Shaping a minibinder against 6-carboxy-5,6,7,8-tetrahydropterin synthase

A leucine on a loop of the target lies beneath several side chains of the starting binder. The target is 6-carboxy-5,6,7,8-tetrahydropterin synthase from Bacteroidota, possibly one domain of it, and the binder is a 63-residue miniprotein. Every structure described here, and every gain, loss or draw, is a computational estimate rather than a measurement.

Target sequence: MLQITKIFNFETAHALHGYAGKCRNLHGHSYKLHVTVSSKTPEEGYLGGTGILMDFKDLKKLVNEKVVDKFDHRLILSKAYLAANPNLGELENLEIWDMEPSAENIILYIKEELKGGFPEDVELVKLVLYETSDSYAEWIK

Starting binder: GIYFLKEEGYQFIYDSDDRILLIFDPKGRLYILSVDDDYNVHVPDDREHIRPRAEEFIESIQQ

Predicted complex (target, then binder):
């Protein structure tokens, strides 16, 4: 199946509340995100029309606006974590989530943010989110 | 413990359990730094400009 992928980077910190009790797992990562799309109606042979599945510039714009600009240089904390550390509520670069911002939940959040943003005949088929060079979470349609 | 300070457009968050220091500068850029058991801040070479602020903050919480 023909697919195209664009790779994005963002600097994000997070912490998980309640992991190992009162664990304060404040960590930051240079995340690397792979966004892969395909045609909803794939056909054999060469692509017709422009020959393009989706313009990489359009993919870049969509993911930057919906994902990168919201995560880059941000701290993500759950409501539970913030309730235990209320002085952090004054932080200007804070994103507050209902759930714990694990790599798994970050990738699922990204999936939901991208939902409905693609051209009619294009669908999101895979996301890969690296926290380090050798540790990643993956969502496959 | 979590230590938090806002000063001169900077924001400092230090987690003493994991020894991680986060700094947001006045332009909103995030720096993620480690601190050793002796309160020495590890600053990457390409980020040396943040060292004075990081060290000043860490010294302020050593007491």
């Amino acid at each position: 199946m023909l697919q195209i992928t664009k790779i994005f980077n963002f600097e994000t910190a997070h912490a998980l509340h309640g992991y190992a009790g009162k664990c304060r797992n404040l960590h930051g990562h240079s995340y690397k995100l792979h966004v892969t799309v395909s045609s909803k109606t794939p056909e054999e042979g060469y692509l017709g029309g422009t020959g393009i599945l989706m313009d990489f510039k359009d993919l870049k714009k969509l993911v930057n606006e919906k994902v990168v600009d919201k995560f880059d240089h941000r701290l993500i904390l759950s409501k539970a974590y913030l309730a235990a550390n209320p002085n952090l509520g004054e932080l200007e670069n804070l994103e507050i989530w209902d759930m714990e911002p694990s790599a798994e939940n970050i990738i699922l959040y990204i999936k939901e943010e991208l939902k409905g943003g693609f051209p009619e005949d294009v669908e999101l088929v895979k996301l890969v989110l690296y926290e380090t060079s050798d540790s990643y979470a993956e969502w496959i349609k | 413990g979590i230590y938090f300070l806002k000063e001169e457009g900077y924001q400092f968050i230090y987690d003493s359990d994991d020894r991680i220091l986060l700094i947001f500068d006045p332009k909103g850029r995030l720096y993620i730094l480690s601190v050793d058991d002796d309160y020495n801040v590890h600053v990457p070479d390409d980020r040396e400009h943040i060292r004075p602020r990081a060290e000043e903050f860490i010294e302020s919480i050593q007491q």

That leucine is the target's Leu91. The binder's first two strands lie against it and its neighbors, while the fourth reaches the target's His73. Each round edits the working design, the best so far. Edited residues always belong to the binder, and the partners they touch belong to the target.

Round 1 combines Asp15Arg, Phe24Thr and Ile32Asn. Asp15 rests on Leu26, Phe24 on Arg74, Leu75, Leu91 and Asn93, and Ile32 on Gly28. Per the model, these edits probably impair recognition severely. No reliable pose emerges. Replacing two hydrophobic side chains with polar ones while reversing a charge may remove too much complementary surface.

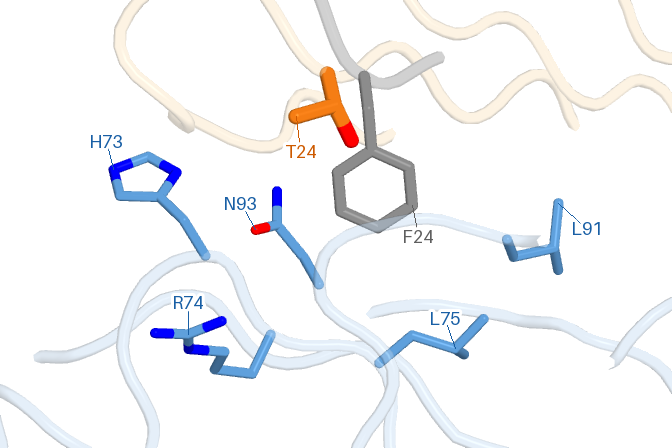
Phe24Thr near the target's Arg74, Leu75, Leu91 and Asn93, with the old side chain gray, the new one orange and target residues blue. Each close-up shows one of several predicted models, with close polar atoms joined by dashes; a bond that most other predictions lack is treated as absent in the text.

Round 2 brings Phe4Leu, Asp18Asn and Leu30Val. Phe4 covers Leu88, Glu90 and Leu91, Asp18 grazes Asn25 and Leu26, and Leu30 lies against Thr12 and His73, its backbone bonding to the latter. This variant is modeled to bind less well. Asn18 hydrogen-bonds to Asn25 and Val30 keeps hold of His73, but the Thr12 contact fades and Leu4 only brushes its partners. The smaller side chains may leave gaps.

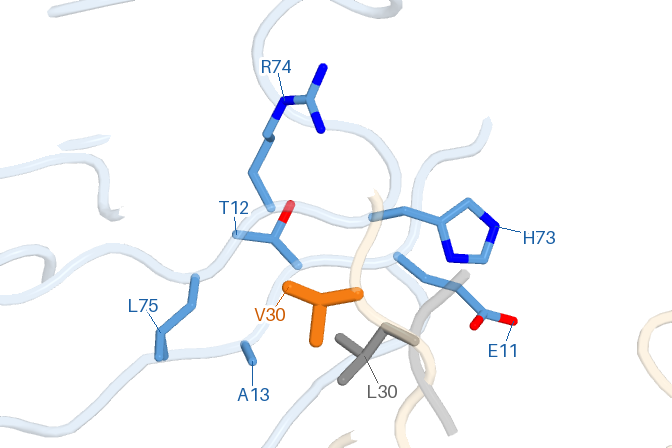
Leu30Val beside the target's Thr12, His73 and Arg74.

Round 3 changes the same two hydrophobic residues through Phe4Tyr and Leu30Ile. The predicted outcome is a steep decline, with no dependable pose. Tyrosine adds a hydroxyl near the target's leucines, and isoleucine moves a branch next to the backbone that bonds to His73. Either could spoil a close fit.

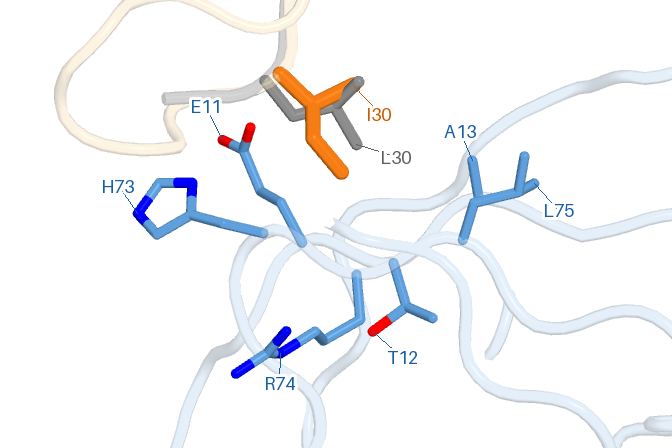
Leu30Ile beside the target's Thr12, His73 and Arg74.

Round 4 pairs Ile13Val with Asp18Asn. Ile13, on the second strand, contacts Leu26 and Leu91, while Asp18 skims Asn25 and Leu26 from a loop. Computed binding moves upward, and both edits enter the working design. Val13 adds Leu88 to its partners, and Asn18 rests on Asn25 and hydrogen-bonds to the Leu26 backbone. The binder's Leu22 also reaches Leu75. Valine may let the sheet settle closer, and an amide can donate a hydrogen bond where a carboxylate cannot, though neither edit is tested alone.

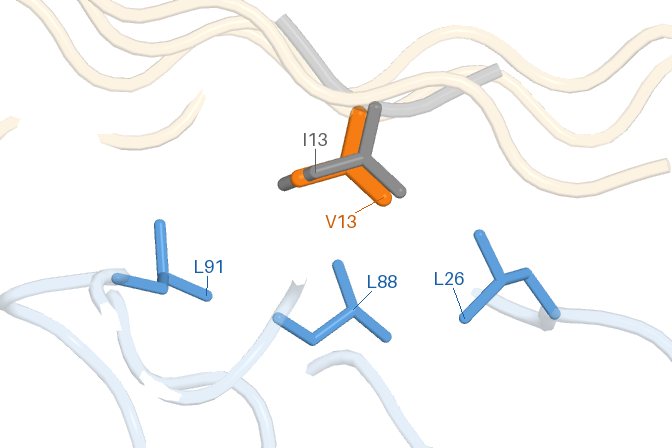
Ile13Val among the target's Leu26, Leu88 and Leu91.

Round 5 introduces Leu22Val, Arg29Ser and Leu30Arg. Leu22 touches Ala13, Leu26 and Leu75, Arg29 leans on His73, and Leu30 meets Thr12 and His73. Predicted binding is far weaker than that of the working design, and the binder finds no convincing placement. Shortening two side chains and putting a charge near the target's Arg74 plausibly undermines this side of the interface.

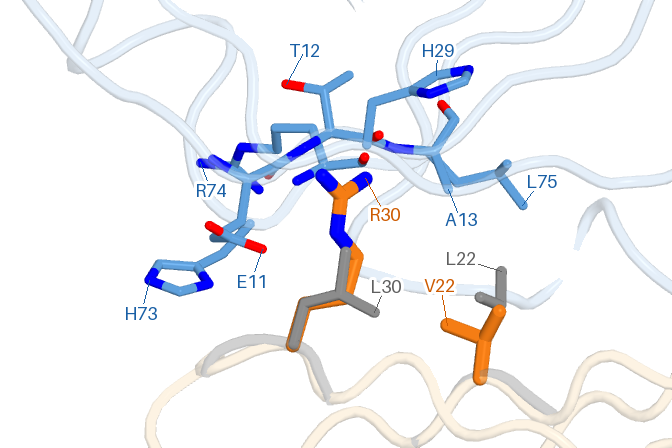
Leu30Arg and Leu22Val near the target's Ala13, His73 and Arg74, with the variant laid onto the earlier pose.

Round 6 makes Ile2Leu, Gln11Met, Val13Ser and Arg29Val. Ile2 contacts Leu26 and Leu88, Val13 those two and Leu91, and Arg29 His73. Gln11 lies on Leu91 and hydrogen-bonds to Asn93 and the Glu92 backbone. The model suggests badly impaired recognition. The binder adopts a different pose, with Leu2 on Asn25, Ser13 bonded to the Leu26 backbone, and Met11 and Val29 making only glancing contact. Losing both the glutamine's amide and the valine's hydrophobic surface may release the Leu91 loop.

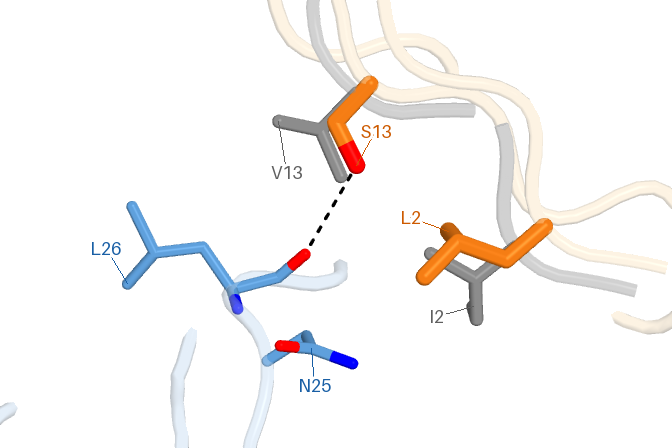
Ile2Leu and Val13Ser near the target's Asn25 and Leu26, with the old binder laid onto the new pose.

Round 7 tries Asp17Asn, Ile20Val and Ile61Val. Asp17 grazes Asn25, Ile20 grazes Leu26, and Ile61, in the helix, has no lasting partner. In the model this set appears to enhance binding, and it is carried forward. Asn17 and Val20 remain peripheral, the latter now also brushing His27, and Val61 stays clear of the target. Elsewhere, the backbone of the binder's Ile2 gains a hydrogen bond to Asn87. The edited residues' own contacts do not explain the gain.

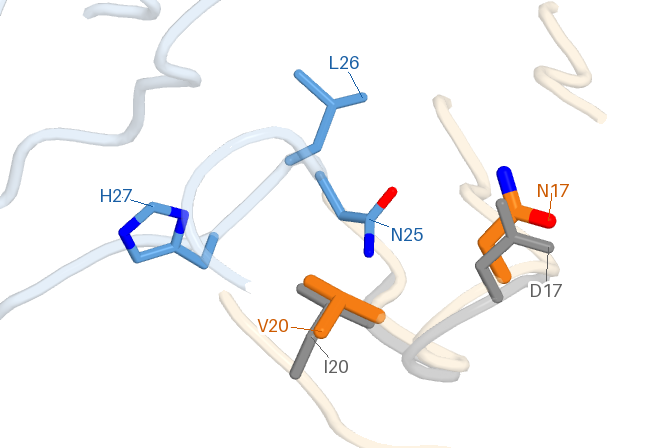
Ile20Val and Asp17Asn near the target's Asn25, Leu26 and His27.

Round 8 applies Asp15Leu and Arg29Tyr. Asp15 now lies against Asn25 and Leu26 and hydrogen-bonds to the Leu26 backbone, while Arg29 rests on His73. The computed result is a large decline. Tyr29 retains His73, but Leu15 merely brushes Tyr81, and the binder's Asn18 also loses its bond to Leu26. A leucine side chain cannot hydrogen-bond, so this loop may have lost its polar anchor.

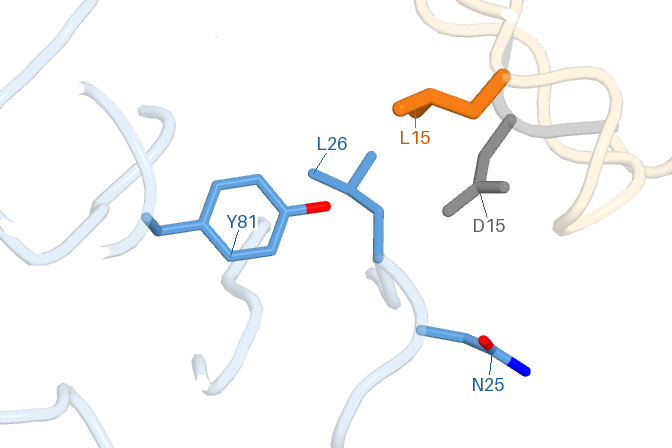
Asp15Leu with the target's Asn25, Leu26 and Tyr81.

Round 9 combines Phe4Met, Asn17Leu, Gly28Asn and Arg29Tyr. Phe4 covers Leu88, Glu90 and Leu91, and Arg29 meets His73. Asn17 skims Asn25, and the binder's Gly28 skims His73 and Asn93. Predicted binding heads sharply downward. Met4 trades Glu90 for Asn87, Leu17 rests on Asn25, Asn28 hydrogen-bonds to Asn93, and Tyr29 keeps His73. However, the binder's Lys6 loses its salt bridge to Glu92, and Ile2 its bond to Asn87. The new contacts apparently cannot offset a loosened first strand.

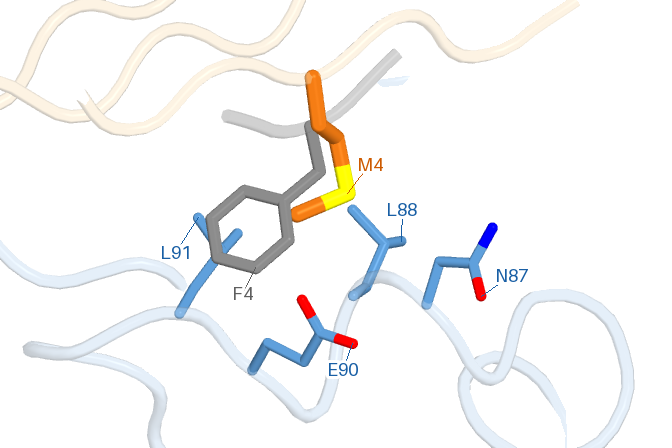
Phe4Met against the target's Asn87, Leu88, Glu90 and Leu91.

Round 10 consists of Gln11Glu, Asn17Asp, Asp37Glu and Glu55Asp. Gln11 engages Leu91, Glu92 and Asn93, Asn17 grazes Asn25, and the other two have no steady partner. This variant's modeled binding is weaker than the working design's. Glu11 preserves the hydrogen bonds but places a negative charge close to Glu92, so repulsion is a likely contributor. Asp17 remains marginal, and the binder's Lys6 loses its bond to the Glu90 backbone.

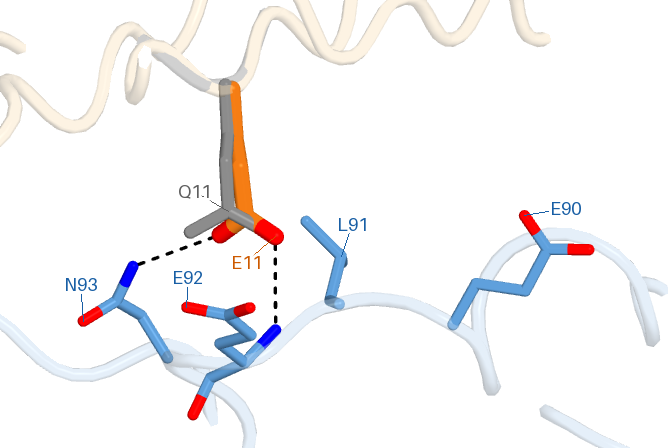
Gln11Glu beside the target's Glu90, Leu91, Glu92 and Asn93.

Round 11 makes Lys6Gln, Asn17Ser, Val20Ile and Leu30Tyr. Lys6 bonds to the Glu90 backbone and pairs with Glu92, and Leu30 meets Thr12 and His73. Asn17 and Val20 lightly touch the stretch from Asn25 to His27. According to the model, recognition probably suffers greatly, and no trustworthy pose remains. Glutamine cannot form the salt bridge, and tyrosine may be too bulky beside His73.

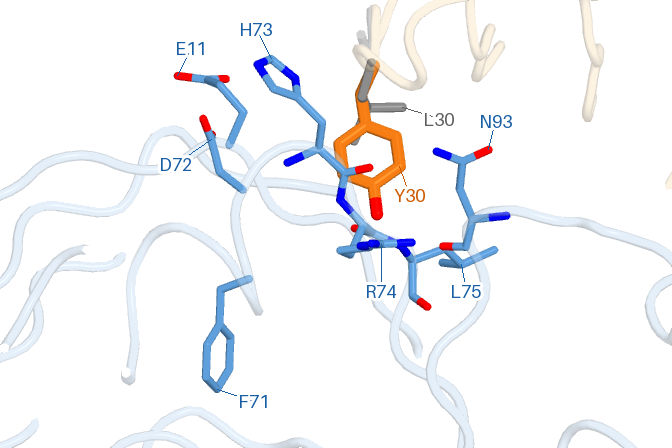
Leu30Tyr near the target's Glu11, His73 and Arg74, with the variant laid onto the earlier pose.

Round 12 brings Phe4Glu, Phe24Leu and Arg29Asn. Phe4 lies over Leu88, Glu90 and Leu91, Phe24 over Arg74, Leu91 and Asn93, and Arg29 against His73. The modeled combination appears to impair binding heavily, leaving the pose unresolved. A carboxylate among leucines and next to Glu90 is a chemically poor match, although the other edits may contribute.

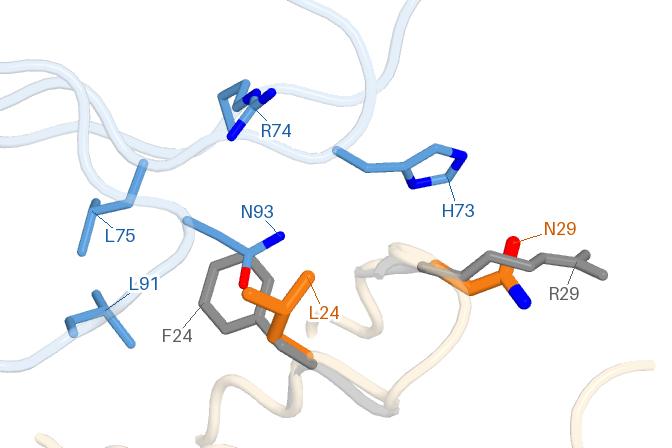
Phe24Leu and Arg29Asn near the target's His73, Arg74 and Leu91, with the variant laid onto the earlier pose.

Round 13 introduces Asn17Val, Asn18Leu, Arg29Met and Leu30Ile. Both asparagines touch Asn25, with Asn18 also bonding to the Leu26 backbone. Arg29 and Leu30 lie against His73. The expected outcome is a large decline, and no credible pose is found. Leu18 cannot supply the amide's hydrogen bond, and Leu30Ile, shared with round 3, is again a suspect.

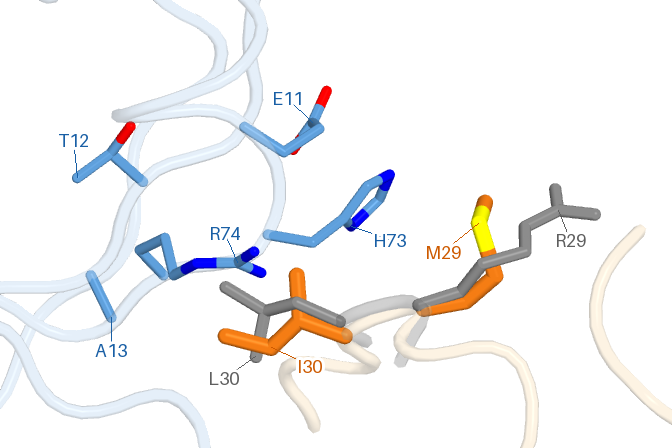
Leu30Ile and Arg29Met near the target's Thr12, His73 and Arg74.

Round 14 tries Ile2Ala, Phe4Leu, Gln11Asp and Arg29Lys. Ile2 touches Leu26 and Leu88 and bonds to Asn87, Phe4 and Gln11 span the stretch from Leu88 to Asn93, and Arg29 meets His73. The predicted direction is steeply downward. Lys29 keeps His73, but Ala2 barely reaches the target, Leu4 loses Leu88, and Asp11 loses Asn93. The binder's Lys6 also parts from Glu92. Shrinking several neighbors together probably leaves the leucine patch poorly covered.

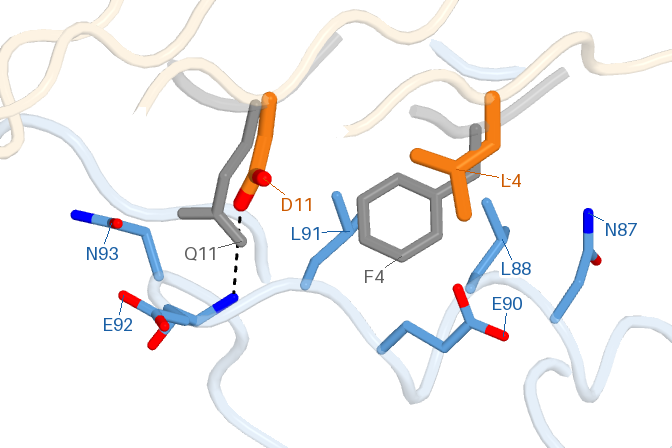
Phe4Leu and Gln11Asp along the target's Leu88, Leu91, Glu92 and Asn93.

Round 15 combines Ile2Val, Leu5Thr, Asp37Glu and Arg47Lys. Only Ile2 has steady partners, namely Leu26, Leu88 and, through its backbone, Asn87. Computed binding is stronger than that of the working design, which takes up all four edits. Val2 keeps Asn87 and Leu88 but leaves Leu26, and the others still make no lasting contact. Valine and threonine both suit strands and might steady the sheet, but the contacts offer no clear explanation.

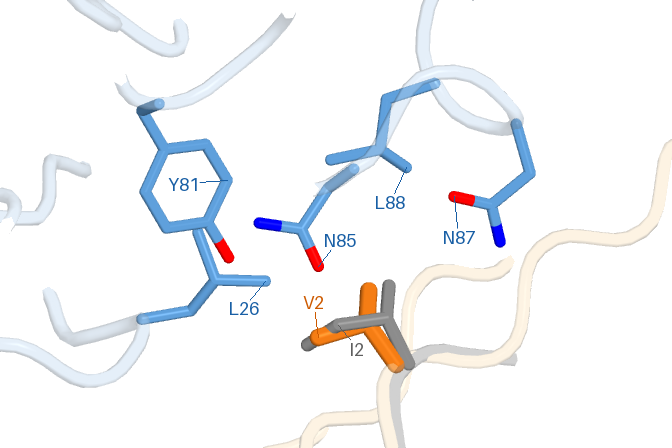
Ile2Val near the target's Leu26, Asn87 and Leu88.

Round 16 applies Val2Ala, Phe24Ile and Gly28Ala. Val2 holds Asn87 and Leu88, Phe24 rests on Leu91 and Asn93, and the binder's Gly28 grazes His73 and Asn93. Per the model, recognition probably stays about the same, and the working design stands. Ala2 retains only the backbone bond, and Ile24 touches lightly. Ala28 meets Asn93 and bonds through its backbone to Arg74, which may compensate for the thinner packing.

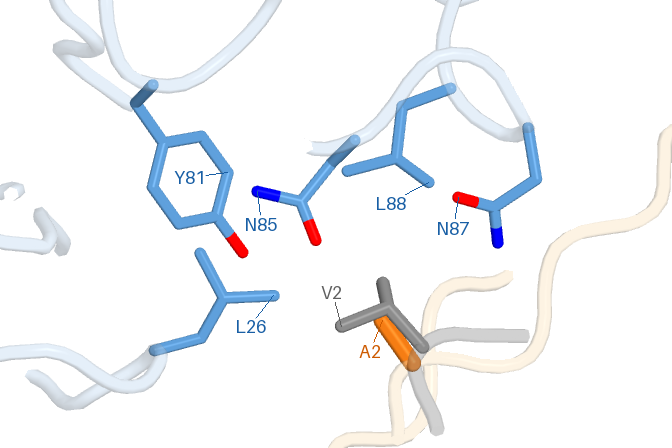
Val2Ala near the target's Leu26, Asn87 and Leu88.

Round 17 makes Val2Ala, Phe4Tyr and Lys6His. Val2 and Phe4 share Leu88, Phe4 also covers Glu90 and Leu91, and Lys6 engages Glu90 and Glu92. As modeled, these edits appear to weaken binding greatly. Ala2 keeps its partners, but Tyr4 loses Leu88 and His6 has no steady contact. Since Val2Ala is tolerated in round 16, suspicion falls on the tyrosine and on the shorter, mostly uncharged histidine.

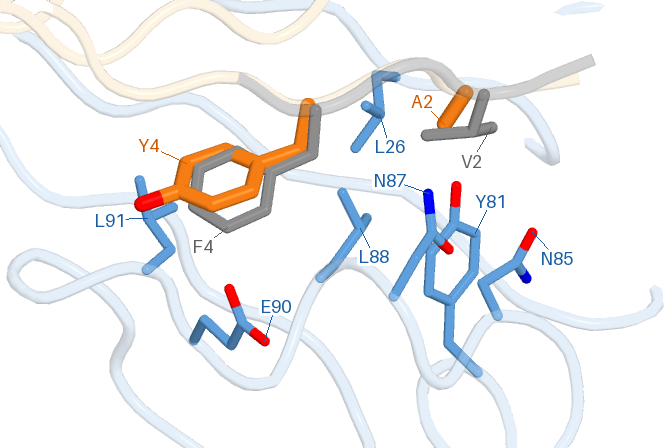
Phe4Tyr and Val2Ala near the target's Asn87, Leu88, Glu90 and Leu91.

The best design overall comes from round 15 and also carries the edits of rounds 4 and 7. It has a confidently modeled interface and is predicted to bind far better than the starting binder.

Final binder: GVYFTKEEGYQFVYDSNNRVLLIFDPKGRLYILSVDEDYNVHVPDDKEHIRPRAEEFIESVQQ

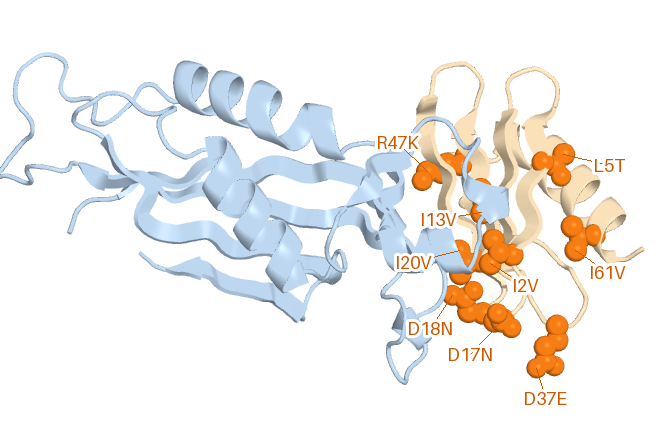
The final complex, with the target pale blue, the binder pale orange and side chains that differ from the start as orange spheres.

The predictions favor hydrophobic cover for the target's Leu88 and Leu91, supplied by the binder's Phe4 with compact valines at positions 2 and 13. Phe24 adds to this cover, though isoleucine is tolerated there in one combination. Beside that patch, they favor a long positive side chain, Lys6, for the target's Glu90 and Glu92, and a neutral amide, Gln11, for its Glu92 backbone and Asn93. The target's Asn25 and Leu26 loop suits the hydrogen-bonding Asp15 and Asn18. Across the sheet, the binder's Leu22, Arg29, Leu30 and Ile32 meet the target's strands around Ala13, Gly28 and His73.

The predictions disfavor acidic side chains at binder positions 4 and 11, leucine at 15 and 18, and loss of the charge at 6. Every variant that replaces Phe4, Arg29 or Leu30 is also predicted to bind worse. Because edits always come in groups, these preferences are inferences, and what they favor is modest trimming and amide substitutions around a preserved set of central contacts.